Student: The target is an ACT domain-containing protein from Clostridia: MDINLYANLNQGIDSFLRVATTLRRKEITIKSISMITDNYKNTGMRLTIDEEETSVQEVINYMNKLYDVRDIEAQ

The starting binder is a nanobody: QLQLVESGGGLVQAGGSMRLSCAASGSSSNDVMGWHRQAPGKQRELVAAIVGSGSEYDDSVKGRFTISRDNTKNTVYLQMNSLKVEDTAVYYCARIEQDGGSLKYYWGQGTQVTVSS

A model of the two together, with the target as the first chain:
């Protein structure tokens, strides 16, 4: 089953790349990832993973360690 | 082991199109890959990045350039349309990684793109 994770990014594309490279370093398969902008002009991202291959909580934990990523939500 | 070899550069008229290729043996579909460019006397700058099926672009090339990946050939492409003289640079393929919060880059040799007016 595919799970979507959403987060807000403090440093735009640098934060986006930091998430992507962190998850790649941890060998997590990313099904899709994209930057998004909400109605309040916040820069964010959406990440899709397969929960049967990857622990969603583990991914949340990795993302929470990044200084420029906040407000992480599943689905 | 990662090996990055760029090709496809050359001379093109302004308004023209060109496709760059990066043979990226040793890479996988989960690798964060990018194209960067360095104009004479300038710093190397990010042009586009691809992660899985997602891609992001520098504002100066949005709508004109497209990054893509063919995983069956381990090749990353940069399609460049509506080229301008200011796009003249050496273009580098890169694998982008992170070490301690800092981005780290593994570079190819580069391919020259020259846009004539």
């Amino acid at each position: 089953m595919d799970i979507n994770l959403y987060a807000n990014l403090n440093q735009g594309i640098d934060s986006f790349l930091r998430v992507a490279t962190t998850l790649r370093r941890k060998e997590i398969t990313i099904k899709s990832i994209s930057m998004i902008t909400d109605n309040y002009k916040n820069t964010g991202m959406r990440l899709t993973i397969d929960e049967e291959e990857t622990s969603v909580q583990e991914v949340i934990n990795y993302m929470n360690k990044l200084y420029d990523v906040r407000d992480i939500e599943a689905q | 082991q990662l090996q990055l070899v760029e090709s496809g550069g050359g001379l093109v008229q302004a308004g023209g199109s060109m496709r760059l290729s990066c043979a990226a043996s040793g890479s996988s579909s989960n690798d964060v890959m990018g194209w960067h460019r360095q104009a004479p006397g300038k710093q190397r700058e990010l042009v586009a990045a691809i992660v899985g099926s997602g891609s992001e672009y520098d504002d100066s090339v949005k709508g004109r350039f497209t990054i893509s990946r063919d995983n069956t050939k381990n090749t990353v492409y940069l399609q460049m349309n509506s080229l301008k003289v200011e796009d003249t640079a050496v273009y580098y393929c890169a694998r982008i990684e992170q070490d301690g919060g800092s981005l780290k880059y593994y570079w190819g040799q580069g391919t020259q793109v020259t846009v004539s007016s």

Where does it sit?

Tutor: Against a target helix spanning I13 to R25 and a neighboring strand that includes I33 and M35. Numbering is sequential along each chain, with no antibody scheme. Every structure and binding outcome here is computed, not measured.

Student: If G54S were the binder's only change, would predicted binding stay the same?

Tutor: No, it would increase greatly. In CDR2, glycine only grazes target I33, whereas serine packs against it and hydrogen-bonds to its backbone. The hydroxyl plausibly anchors the loop to the strand. Binder I96 also gains contact with target L17. This variant becomes the baseline, our reference until something beats it.

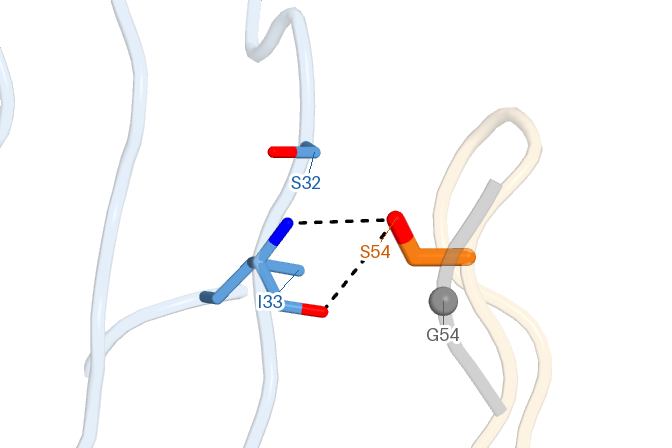
G54S beside target S32 and I33, with the old side chain gray, the new orange and target residues blue. These views use one predicted model apiece and draw its polar contacts as dashes; the text goes by what most predictions agree on, which may be fewer bonds.

Student: If the binder carried N30I/D31L, would it bind more strongly?

Tutor: No, predicted binding would weaken sharply. In CDR1, N30 rests against target R24 and D31 forms a salt bridge with it. The variant has no reliable pose, but leucine cannot pair with arginine's charge, which may contribute.

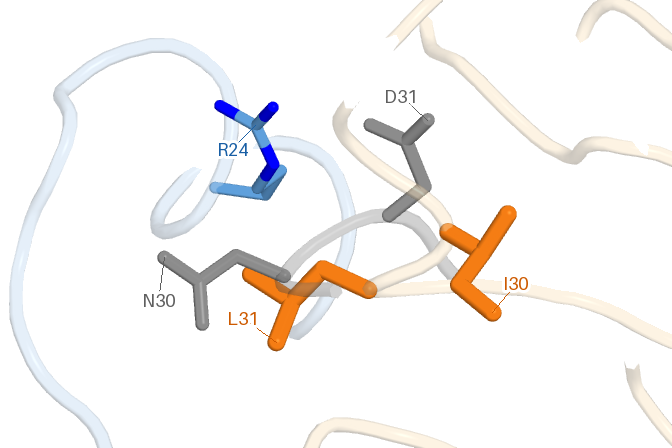
N30I/D31L near target R24, overlaid on the baseline pose.

Student: What is the verdict on E56D/Q98F: tighter, looser or the same?

Tutor: Much looser, by prediction. Binder E56 packs against target F16 and M35 and hydrogen-bonds to the latter's backbone, while binder Q98 hydrogen-bonds to target T22. Shortening one and making the other nonpolar could disturb both patches, though no dependable pose shows how.

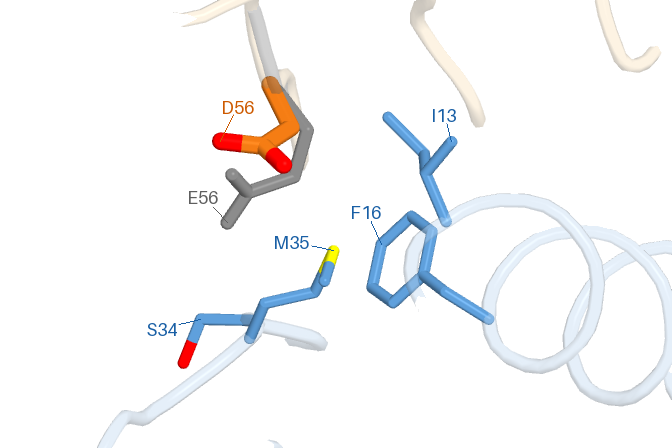
E56D from this pair, overlaid on the baseline pose near target F16 and M35.

Student: How does E56D alone affect affinity?

Tutor: Predicted affinity drops steeply, again without a trustworthy pose. Aspartate keeps the charge but is one carbon shorter, suggesting that reach toward target M35 matters.

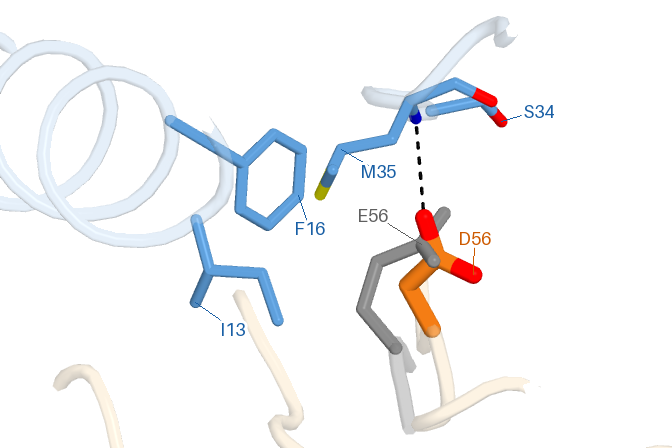
E56D beside target I13, F16, S34 and M35.

Student: With I96P/Y105N as the only difference, would binding hold steady?

Tutor: No, it is predicted to fall greatly, leaving the pose uncertain. In CDR3, I96 covers target L17 and T21, while binder Y105 has no lasting contact. Proline might distort the loop, but either change could be responsible.

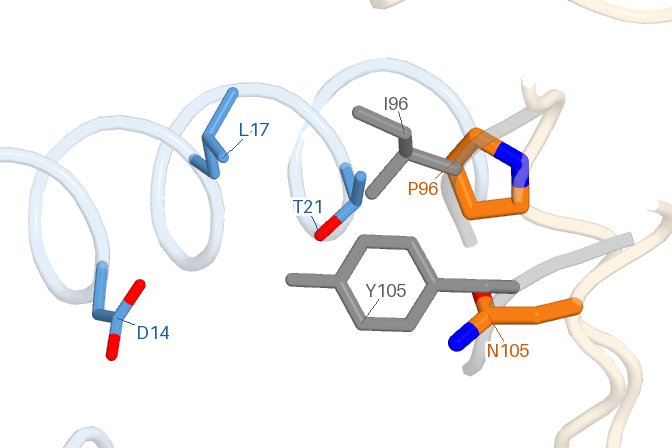
I96P/Y105N overlaid on the baseline pose near target D14, L17 and T21.

Student: Would D31Y/E56D strengthen binding?

Tutor: No, modelled binding weakens. Binder Y31 loses the salt bridge to target R24, and binder S28 and N30 also lose contacts there. Binder D56 still reaches target F16 and the M35 backbone, but trades packing against M35 for S34. The contacts don't explain why this pair suffers less than E56D alone.

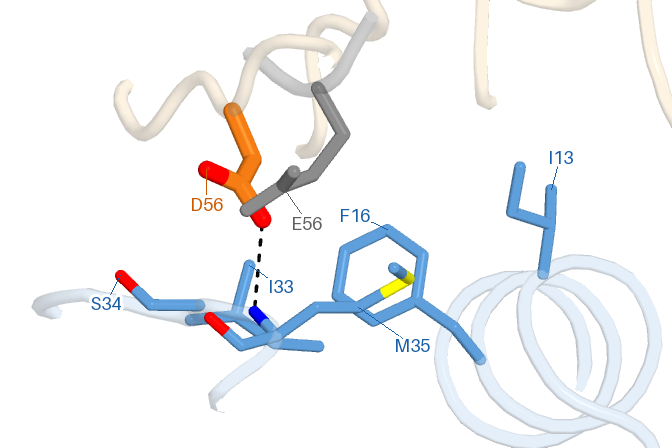
E56D from this pair, beside target F16, S34 and M35.

Student: Is E97I/L103K tighter, looser or the same?

Tutor: Far looser in the prediction, with no settled pose. Binder E97 only brushes target T21, but binder L103 lies against target L17. Lysine may put a charge where a nonpolar surface fits better, though its effect isn't isolated.

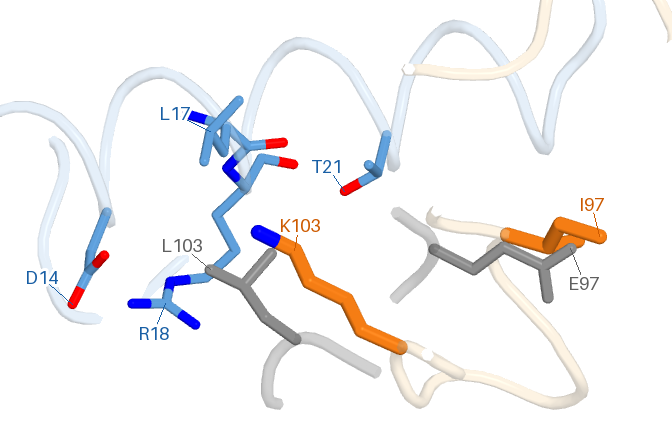
E97I/L103K overlaid on the baseline pose near target L17 and T21.

Student: What does E97T/Y105D do to affinity?

Tutor: Computed affinity decreases sharply, and no convincing pose emerges. Neither original residue makes much contact, so the contacts don't explain it. They might instead support CDR3's shape.

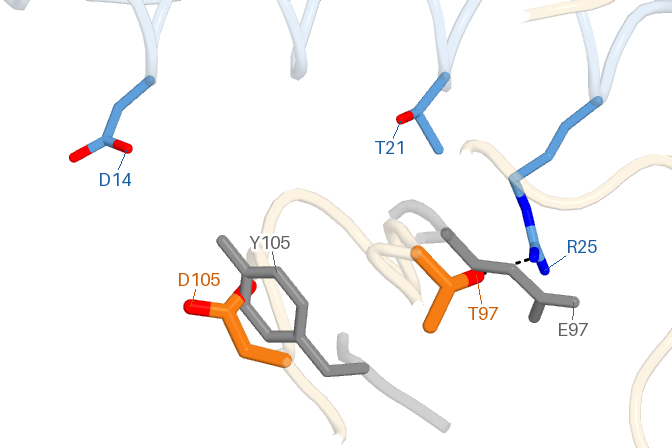
E97T/Y105D with target D14, T21 and R25.

Student: Would binding remain the same with I96L/G101E?

Tutor: No, a large decrease is predicted. Binder I96 sits against target L17 and T21, and binder G101's backbone hydrogen-bonds to target R18. Leucine branches differently and glutamate restricts the backbone more than glycine. Either might spoil the fit, but there is no reliable pose to check.

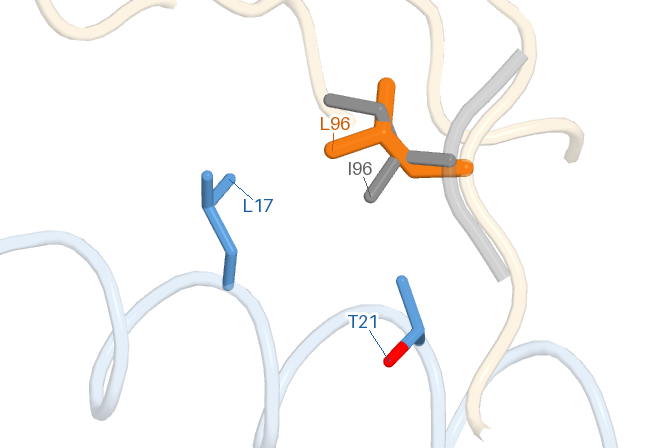
I96L beside target L17 and T21.

Student: If the binder carried G52S/S53G, would binding get stronger?

Tutor: Yes, it is predicted to. Binder S52 packs against target I30, where glycine has no steady contact, while binder G53 gives up only a glancing touch on target K31. The added contact or the relocated flexibility may help. Both changes join the baseline.

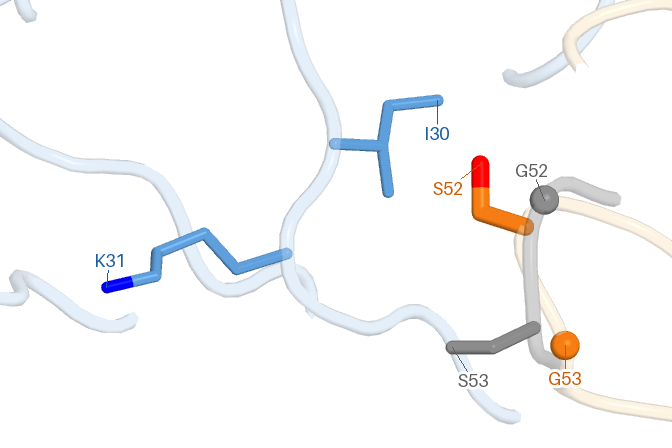
G52S/S53G beside target I30 and K31.

Student: Your verdict on I96S/S102D?

Tutor: Much looser, as modelled, with the pose unresolved. Serine offers less nonpolar surface than isoleucine for target L17 and T21. Binder S102 only skims target R18, and any attraction aspartate adds there appears insufficient.

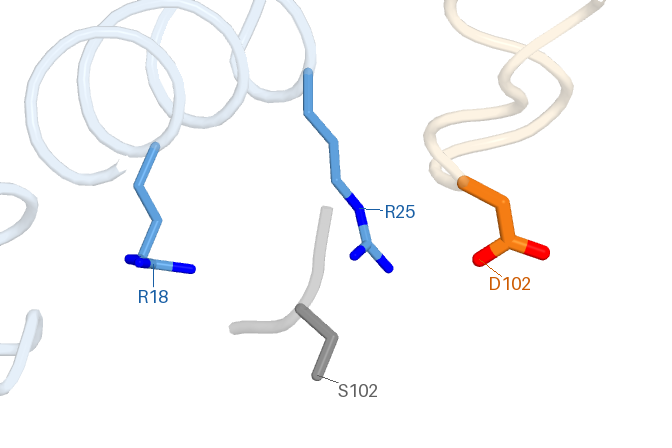
S102D overlaid on the baseline pose near target R18 and R25.

Student: How does affinity respond to S54R?

Tutor: Predicted affinity falls heavily, and the binder has no clear placement. Serine hydrogen-bonds to the backbone of target I33, and arginine is probably too bulky so near the strand. With glycine also worse, the position seems to suit a small hydrogen-bonding side chain.

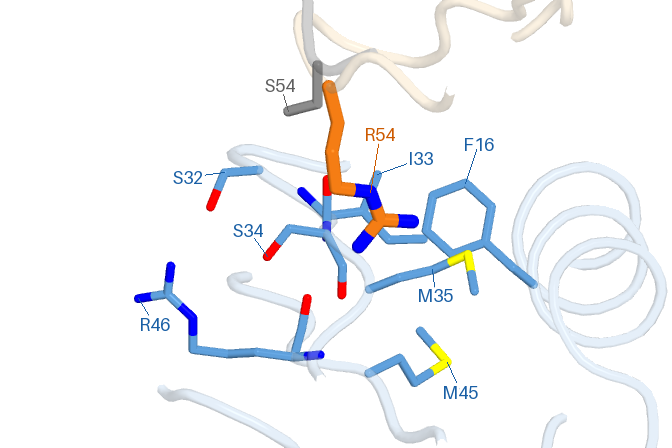
S54R overlaid on the baseline pose near target S32, I33 and S34.

Student: Would S52T/I96V leave binding unchanged?

Tutor: No, computed binding decreases. Binder T52 only grazes target I30, and the shorter binder V96 keeps target T21 but loses L17. New packing by binder V51 and L103, against target F16 and R18 respectively, apparently doesn't compensate.

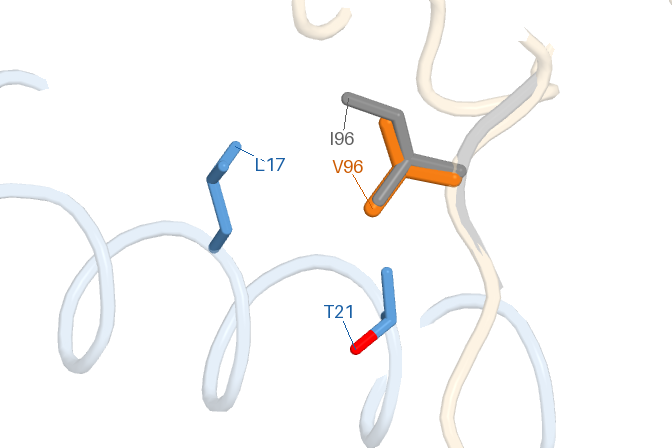
I96V beside target L17 and T21.

Student: Would N30Y/Q98N make binding stronger?

Tutor: No, predicted binding stays about the same, so the baseline stands. Binder Y30 retains the packing and backbone hydrogen bond with target R24. Binder N98 loses glutamine's contacts with target R18, but keeps the hydrogen bond to T22 and adds one to T21, perhaps an even trade.

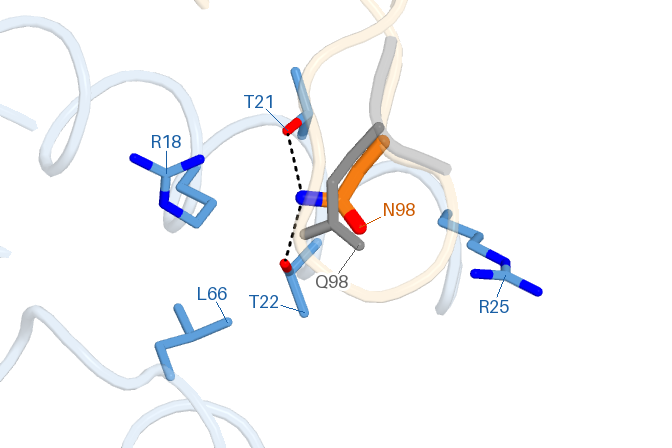
Q98N beside target R18, T21 and T22.

Student: Tighter, looser or the same for E56W/G100Q?

Tutor: Tighter, by prediction. Binder W56 packs against target I13 and M35, giving up glutamate's F16 contact and its bond to the M35 backbone. A broad ring plausibly suits this nonpolar patch. Binder Q100 just brushes target R25, where glycine makes no steady contact. Elsewhere, binder Q98 gains a hydrogen bond to target T21, and binder S52 loses its packing against target I30. Both changes enter the baseline.

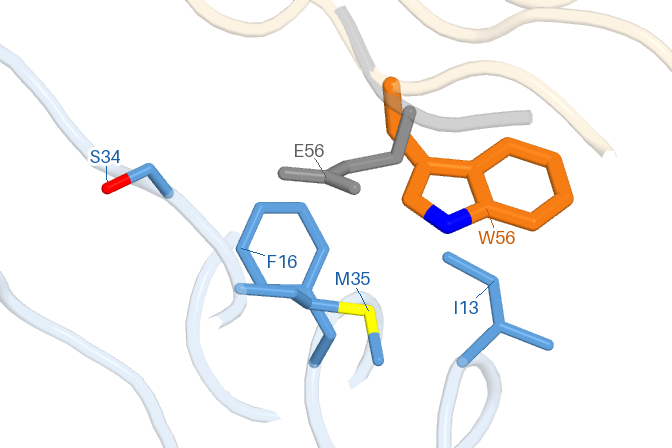
E56W beside target I13, F16 and M35.

Student: What is the effect of W56E on affinity?

Tutor: Predicted affinity decreases. Glutamate regains target F16 and the M35 backbone bond, while binder Q98 loses its hold on target R18. Since binder Q100 stays, this isolates tryptophan's advantage, which may come from covering nonpolar surface without burying a charge.

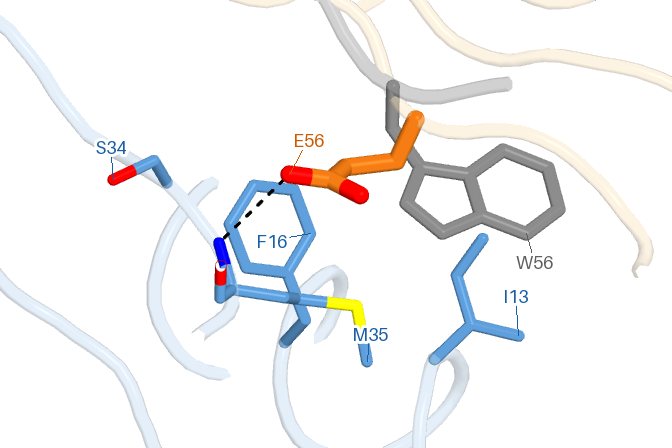
W56E beside target I13, F16 and M35.

Student: If D31W/L103W were the only difference, would binding stay level?

Tutor: No, it is expected to drop sharply, with no credible pose. Binder W31 cannot keep the salt bridge to target R24, and binder W103 may crowd target D14 and L17, where leucine fits. Their effects can't be separated.

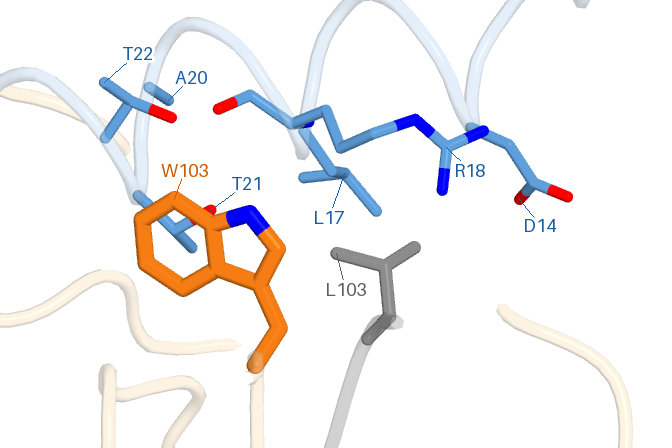
L103W overlaid on the baseline pose near target D14, L17 and R18.

Student: Which design ranks best overall?

Tutor: The one carrying G52S/S53G/G54S/E56W/G100Q, predicted to bind far better than the start: QLQLVESGGGLVQAGGSMRLSCAASGSSSNDVMGWHRQAPGKQRELVAAIVSGSSWYDDSVKGRFTISRDNTKNTVYLQMNSLKVEDTAVYYCARIEQDQGSLKYYWGQGTQVTVSS

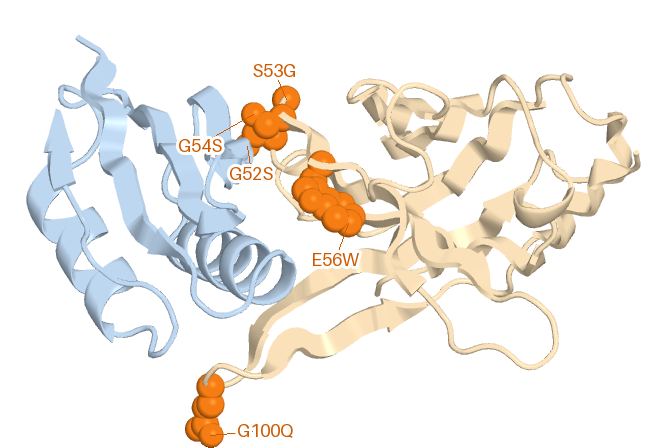
The final complex, with the target pale blue, the binder pale orange and side chains differing from the start as orange spheres.

Student: So what does this target want from a binder?

Tutor: In CDR2, the predictions favor small, polar S54 against the backbone of target I33, and aromatic W56 over target I13 and M35. Binder S52 and G53 are favored as a pair.

Along the helix, they favor keeping the binder's acidic D31 opposite target R24, aliphatic I96 and L103 against target L17, and a hydrogen-bonding amide at binder position 98 near target T21 and T22. Those preferences are less certain because they rest on paired changes.

They argue against arginine at binder position 54, aspartate at 56 and nonpolar replacements at 31. They also suggest care with binder E97 and Y105, which may matter despite hardly meeting the target.